# Refining a minibinder against a fungal gamma-glutamylcyclotransferase

The target surface covered here is a patchwork of helices, strands and loops, with aromatic and aliphatic side chains lying among polar and charged ones. It belongs to a putative gamma-glutamylcyclotransferase from the fungal group Leotiomyceta, and the binder is a helical miniprotein of 79 residues. Every structure and effect described is predicted, and none comes from a binding measurement.

Target sequence: MSLPTRNPNEKAEPPSFTPHYMFFYGSLMDPDVLRTIANLPSPPTTKKGSIKGFTMKMWSVYPTLIPTTNSNNTEEVPTIPGVLWKVETEEQFQRLAAYETSAYTSCACAVVLEETGETVTDCRTFCWAGDVESSELRDGRFDLEWYQRHFKPAIFKRNSEVEEYIYEF

Starting binder: MKRFTKASEYTREDAQQVFKYAFQAAFEIFEQGGDAAKAFRILGQIERLIADFLDGNPSPDFAKELNELLDRLEELLSA

Predicted starting complex, target first:
């Protein structure tokens, strides 16, 4: 049995979206934020894990990742904690990418799952798309509990209780 | 969005309502196919100002900076 041979002069179509795992290390680690951004019917279940090979920087109140220059000392390379979630549809991905804006791009990563120690390869994460030496980037760490305390209540009051505060004025 | 001229005129609730408004505006710009990158960048700057305000350390020009960012965001919303 033989398959049709591709004509060598034909260009492959641009890759279409395929479902894939993404690693989130900022506000999207909160399942209610992820639900809102990806427009899901309920808060998703994610898996805790970590990645290496990146250095975290802060862009305003949001974290971003810069690929780390190779070092011969792995104890100096931070382990970035986060969550792993499978992006099933192109719409979900487009909404996530828009939320991250053109300041981020997609980088390959391998996620070590916290629960099992398994390494999941072929994952993607959002990483810094701009100049790695940009003055907009500052040293710091993302503090999810601080974010949840200050911004999450305002977001979810707005999303779940579009009450009188906005529409009564 | 209501505008004030001094940080002392903002309550904690006012600051949270400004963030709520800005977040909705940025997502509306995104949903309409507008300049989402700029909108979310402006939103991030607004969030930083509000975070500092809520922590008791408002920027010296908090109200002016916030009004300018809201003006830019509303320009995108209307575009």
């Amino acid at each position: 049995m033989s398959l049709p041979t591709r004509n060598p002069n034909e260009k492959a179509e641009p890759p279409s979206f395929t479902p894939h795992y993404m690693f989130f290390y900022g506000s999207l680690m909160d399942p209610d934020v992820l639900r809102t951004i990806a427009n899901l019917p309920s808060p998703p279940t994610t898996k805790k894990g970590s990645i290496k090979g990146f250095t975290m920087k802060m862009w305003s109140v949001y974290p971003t990742l810069i690929p780390t220059t190779n070092s011969n000392n792995t104890e100096e390379v931070p382990t970035i904690p986060g969550v792993l979630w499978k992006v099933e549809t192109e719409e979900q991905f487009q909404r996530l990418a828009a939320y991250e804006t053109s300041a981020y791009t997609s980088c390959a990563c391998a996620v070590v799952l916290e629960e099992t120690g398994e390494t999941v390869t072929d994952c993607r994460t959002f990483c810094w798309a701009g100049d790695v030496e940009s003055s907009e980037l500052r040293d710091g760490r993302f503090d999810l509990e601080w974010y949840q305390r200050h911004f999450k209540p305002a977001i979810f009051k707005r999303n779940s209780e579009v009450e009188e505060y906005i529409y009564e004025f | 969005m209501k505008r004030f001229t001094k940080a002392s005129e903002y309550t904690r609730e006012d600051a949270q309502q400004v963030f709520k408004y800005a977040f909705q505006a940025a997502f509306e710009i995104f949903e309409q196919g507008g300049d989402a990158a700029k909108a979310f960048r402006i939103l991030g700057q607004i969030e930083r100002l509000i975070a500092d305000f809520l922590d008791g350390n408002p920027s010296p020009d908090f109200a002016k900076e916030l009004n300018e960012l809201l003006d830019r965001l509303e320009e995108l919303l209307s575009a």

Each design adds one or more binder mutations to the best design so far and is compared with it. The starting binder cannot be placed on the target with confidence, so it offers no dependable contacts to reason from.

## 1. F40K

With F40K, in the binder's second helix, predicted binding is essentially unchanged. A hydrophobic ring gives way to a flexible, positively charged chain, but the binder's placement is uncertain with either. The starting sequence remains the best design so far.

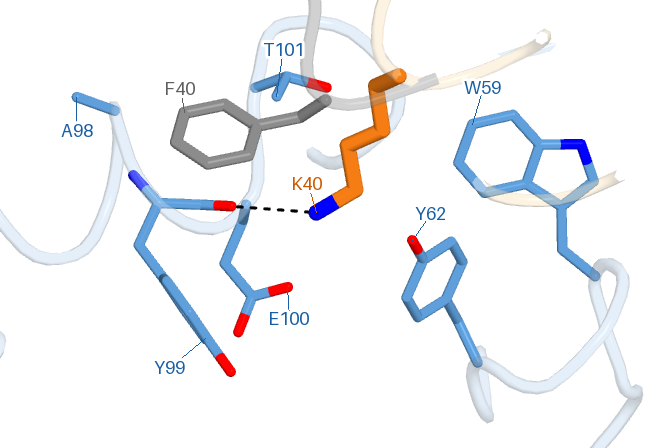
F40K is shown with target W59, Y62, Y99 and T101, with the old side chain gray, the new one orange and target residues blue. Each close-up shows one of several predicted models, with close polar atoms joined by dashes; the text follows the consensus of the predictions, so the two can differ.

## 2. A37H

A37H is predicted to be harmless but brings no gain. Histidine puts a polar ring on the second helix in place of a methyl group. The binder still has no settled position, and the mutation is dropped.

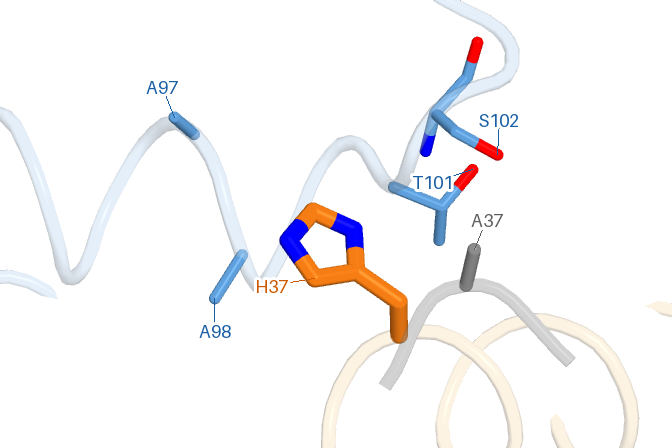
A37H is shown with target A97, A98, T101 and S102.

## 3. F23I and A51E

Together, F23I and A51E leave predicted binding about where it was. The first helix trades an aromatic ring for a branched side chain, and the second gains an acid. No reliable interface emerges, and neither mutation is kept.

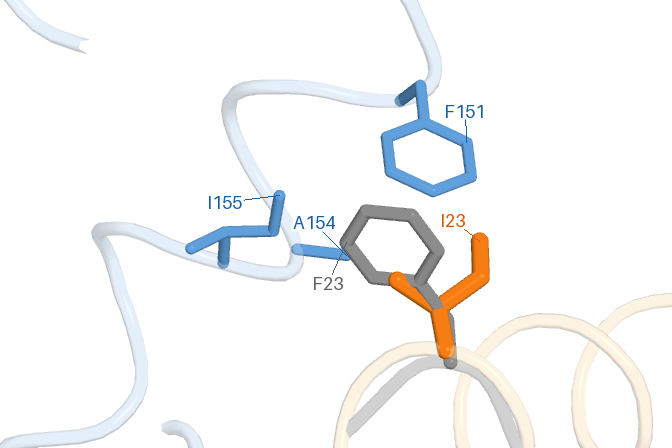
F23I is shown with target F151, A154 and I155, with the old binder laid onto the new pose.

## 4. K20M and F30L

The pair K20M and F30L is expected neither to help nor to hurt. Both lie in the first helix, where methionine removes a charge and leucine trims a hydrophobic side chain. Placement stays uncertain, and both are set aside.

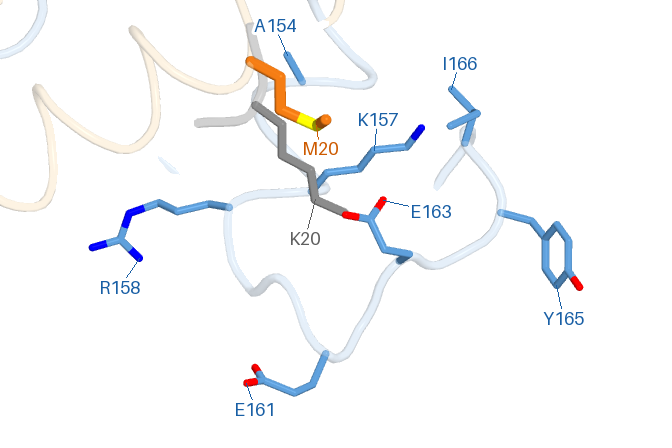
K20M is shown with target A154, K157, R158 and I166.

## 5. K20R

K20R is predicted to bind about as well as the starting sequence. Arginine keeps the positive charge and offers more hydrogen-bond donors, but like methionine it fails to define an interface. Binder K20 stays.

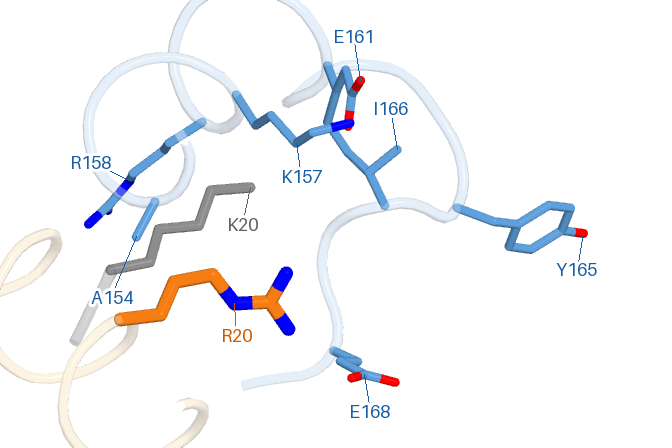
K20R is shown with target A154, R158, E161 and E168.

## 6. F40T and E47W

Combining F40T with E47W is predicted to be harmful. On the second helix, a large ring becomes a small polar group and an acid becomes a bulky ring. With no trustworthy pose before or after, contacts cannot explain the decline. Both mutations are discarded.

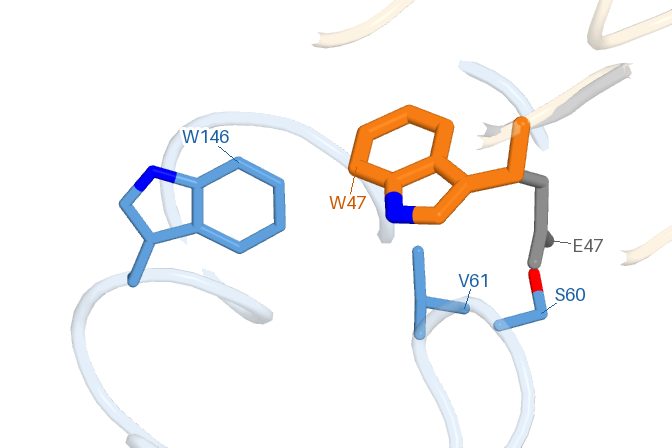
E47W is shown with target S60, V61 and W146, with the old binder laid onto the new pose.

## 7. Q17M and Q24E

For Q17M with Q24E, predicted binding is about the same. Two glutamines in the first helix become a hydrophobic residue and an acid, without settling where the binder sits. Neither is carried forward.

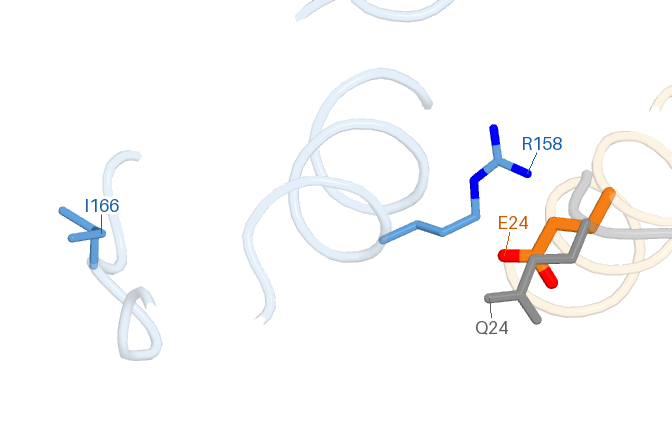
Q24E is shown with target R158 and I166.

## 8. A36M and E47M

A36M and E47M make no appreciable difference to predicted binding. Methionine can mold itself to many hydrophobic surfaces, yet adding it at these second-helix positions yields no dependable pose. The starting sequence is still the best design so far.

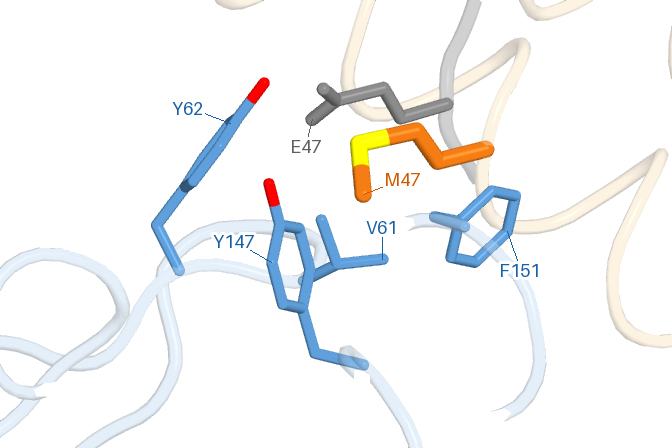
E47M is shown with target V61, Y62, Y147 and F151.

## 9. F27L, F40K and R48E

The design carrying F27L, F40K and R48E is predicted to bind much more tightly. It becomes the best design so far, and the binder now has a well-defined position.

On the second helix, binder K40 lies against target W59, Y62, E100 and T101 and hydrogen-bonds to the backbone of target Y99. Lysine plausibly suits this spot because its hydrocarbon stem can rest on rings while its tip reaches a carbonyl. Binder E48 contacts target S60 and V61 and forms a salt bridge with target R138, which the original arginine might have repelled. Binder L27, on the first helix, makes no consistent contact.

F40K alone changed little in design 1, so the gain requires at least one of its companions. How the credit divides is unknown.

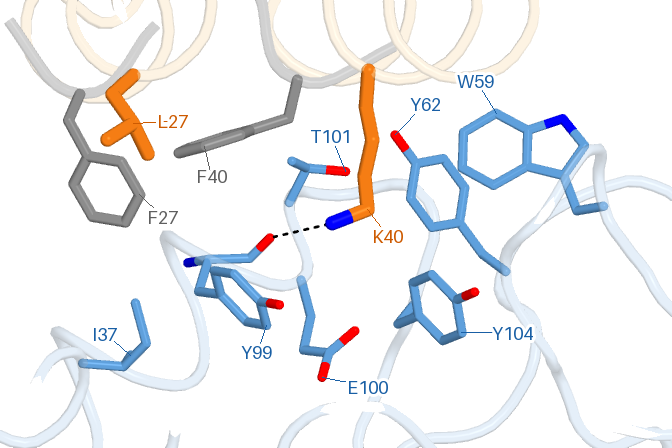
F40K and F27L are shown with target W59, Y62, Y99, E100 and T101.

## 10. K2N, F23R and Q24Y

With K2N, F23R and Q24Y, predicted binding is sharply reduced. The pose becomes unreliable again. Binder K2, in a loop, and Q24, in the first helix, had no lasting contact with the target, whereas binder F23 rested against target I155. Putting a charge beside that hydrophobic side chain is the likeliest cause, although it is not tested alone. All three mutations are dropped.

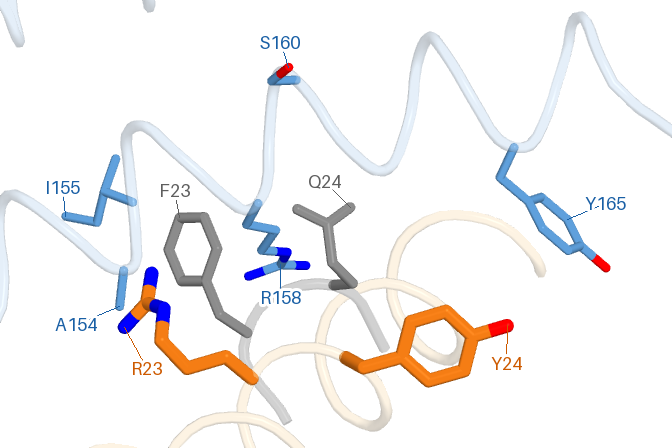
F23R and Q24Y are shown with target A154, I155, R158 and Y165.

## 11. K40R

K40R is predicted to bind far worse. The binder loses its defined placement, so the lysine's contacts with target W59, Y62 and the Y99 backbone have no reliable replacement. Since the charge is preserved, shape probably matters: arginine's broad, flat tip may not fit where lysine's small amino group does. Binder K40 is retained.

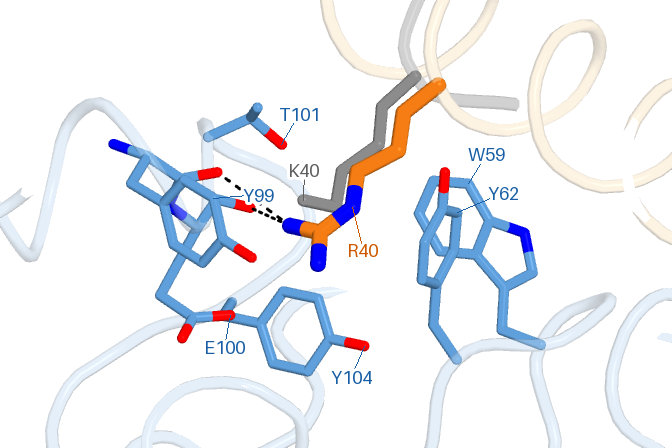
K40R is shown with target W59, Y62, Y99, E100 and T101.

## 12. A25L

A25L is predicted to be harmless, with no clear benefit. Neither alanine nor leucine at this first-helix position engages the target consistently, which may be why the extra bulk matters so little. Design 9 remains the best design so far.

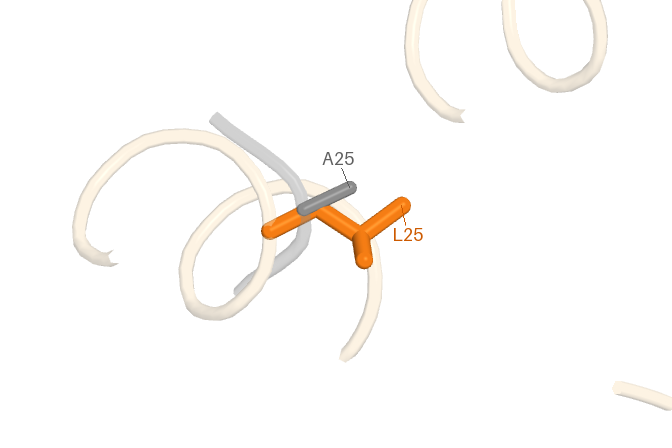
A25L is shown with no target residue close enough to be drawn.

## 13. R41E and E47K

The charge reversals R41E and E47K are expected to hurt badly. Before them, binder R41 lay against target W59 and formed a salt bridge with target E136. Binder E47, further along the second helix, touched target V61 and F151 and hydrogen-bonded to target Y62.

Afterward, the binder cannot be placed reliably. Glutamate at binder position 41 would face a like charge, and lysine at 47 cannot accept a hydrogen bond from a tyrosine hydroxyl. Either could be responsible, and both are rejected.

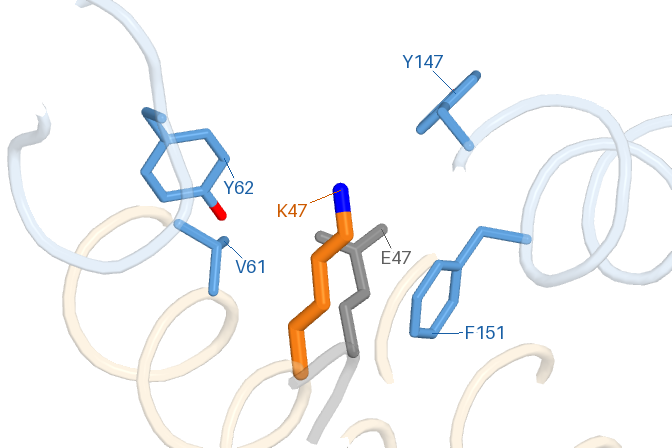
E47K is shown with target V61, Y62, Y147 and F151.

## 14. Q24D and F30S

Predicted binding is improved by Q24D with F30S, and this becomes the best design so far. Both lie in the first helix. Binder D24 just grazes target I166, where glutamine had no regular partner. Binder F30 had leaned on target T101, and serine gives up that contact.

These contacts do not readily explain the gain. Removing a bulky ring from a polar loop might let the binder seat better, but neither mutation is isolated.

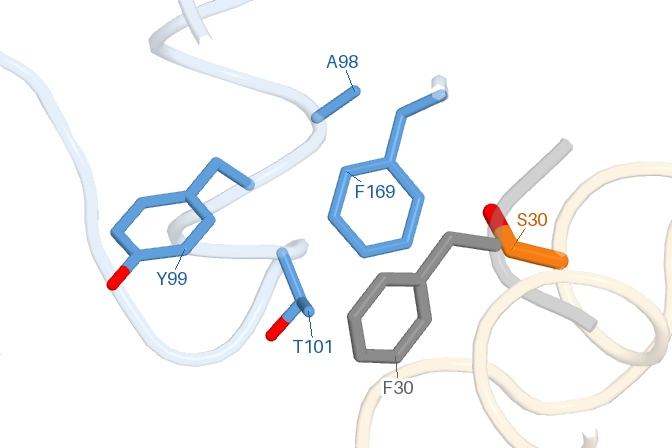
F30S is shown with target A98, Y99, T101 and F169.

## 15. F19L

F19L is predicted to bind better and is carried forward. The phenylalanine, on the binder's first helix, contacted target F151, A154 and I155. Leucine keeps F151 and A154 but lets go of I155, while binder Q16 newly meets target A154. A smaller hydrophobic side chain may allow the two helices to approach more closely, so fit seems to count for more than bulk here.

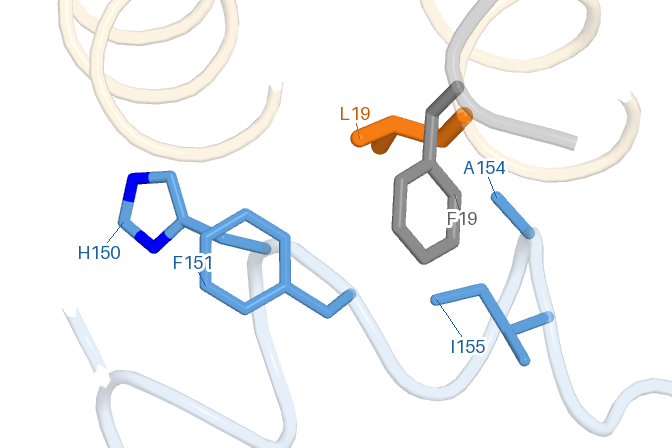
F19L is shown with target H150, F151, A154 and I155.

## 16. A25L and A37L

The combination of A25L and A37L is predicted to be helpful, giving a new best design so far. Binder L25 again has no regular target partner. At position 37, alanine only skimmed target W59 and the T101 to A103 loop, whereas leucine sits firmly against target W59 and A103, apparently filling spare room. A25L did little in design 12, which points to A37L, although the background has since changed.

Contacts also shift elsewhere. Binder R12 gains a hydrogen bond to target H150, and binder Q16 bonds to the backbone of that histidine. Binder L19 exchanges target A154 for I155, binder F23 loses target F156, and binder A36 leaves target T101.

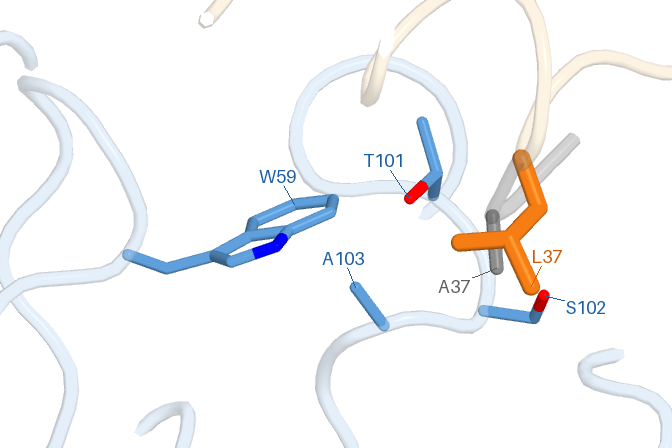
A37L is shown with target W59, T101, S102 and A103.

## 17. R12M and E48Y

With R12M and E48Y, the binder is predicted to bind much more weakly. Methionine in the first helix loses the arginine's hydrogen bond to target H150. Tyrosine at binder position 48 still touches target S60 and V61, but a neutral hydrogen bond replaces the salt bridge to target R138. The backbone of binder G44 also loses its hydrogen bond to target Y62.

Preserving surface contact does not seem to make up for these polar losses, though their shares cannot be separated. Neither mutation is kept.

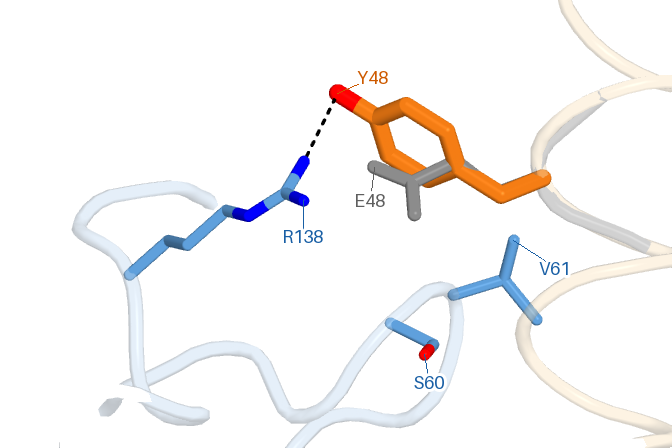
E48Y is shown with target S60, V61 and R138.

## 18. L19F and F23L

Swapping two first-helix side chains through L19F and F23L is predicted to be very harmful. Binder F19 adds target A154 to leucine's contacts with F151 and I155. Binder L23, however, keeps only target I155, losing the aromatic partners Y99 and Y167.

Binder R12 and Q16 lose their hydrogen bonds to target H150, and Q16 leaves target A154. Binder L54 and D55 engage H150 instead, which suggests a shift in seating. Design 15 already favored leucine at position 19, and the lost ring at 23 may add to the cost. Both mutations are discarded.

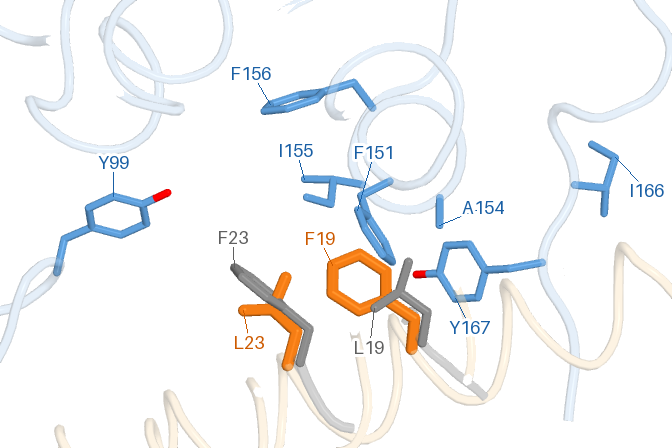
L19F and F23L are shown with target Y99, F151, A154, I155 and Y167.

## The resulting binder

Design 16 is the best overall, carrying F19L, Q24D, A25L, F27L, F30S, A37L, F40K and R48E. It is predicted to bind far better than the starting sequence, through a confidently modelled interface.

Final binder: MKRFTKASEYTREDAQQVLKYAFDLALEISEQGGDALKAKRILGQIEELIADFLDGNPSPDFAKELNELLDRLEELLSA

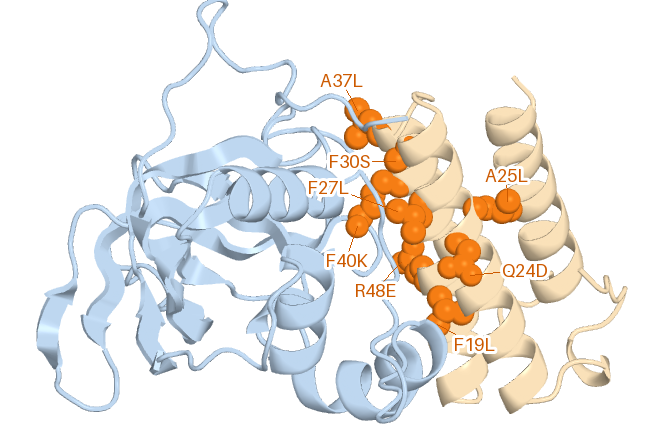
The whole final complex is shown with the target pale blue, the binder pale orange and side chains that differ from the start as orange spheres.

## What this target wants from a binder

On the binder's second helix, the predictions favor lysine at 40, lying against target W59 and Y62 and reaching the Y99 backbone, with leucine at 37 beside target W59 and A103. They also favor complementary polar partners: binder R41 for target E136, binder E48 for target R138, and binder E47 and the G44 backbone for target Y62. Binder A51, L54 and D55 cover target W146, though their importance is not tested individually.

On the first helix, the predictions favor leucine at 19 against target F151 and I155, and an aromatic ring at 23 among target Y99, I155 and Y167. Binder R12 and Q16 supply hydrogen bonds to target H150. Binder K20 also touches target I155, while binder L27 and E31 extend the interface to target Y167 and E168.

The clearest substitutions to avoid, by these predictions, are arginine at binder position 40 and phenylalanine at 19. Designs that reverse the charges at 41 and 47, remove those at 12 and 48, or replace the ring at 23 are also predicted to bind much worse once the interface has formed, but that evidence comes from grouped mutations.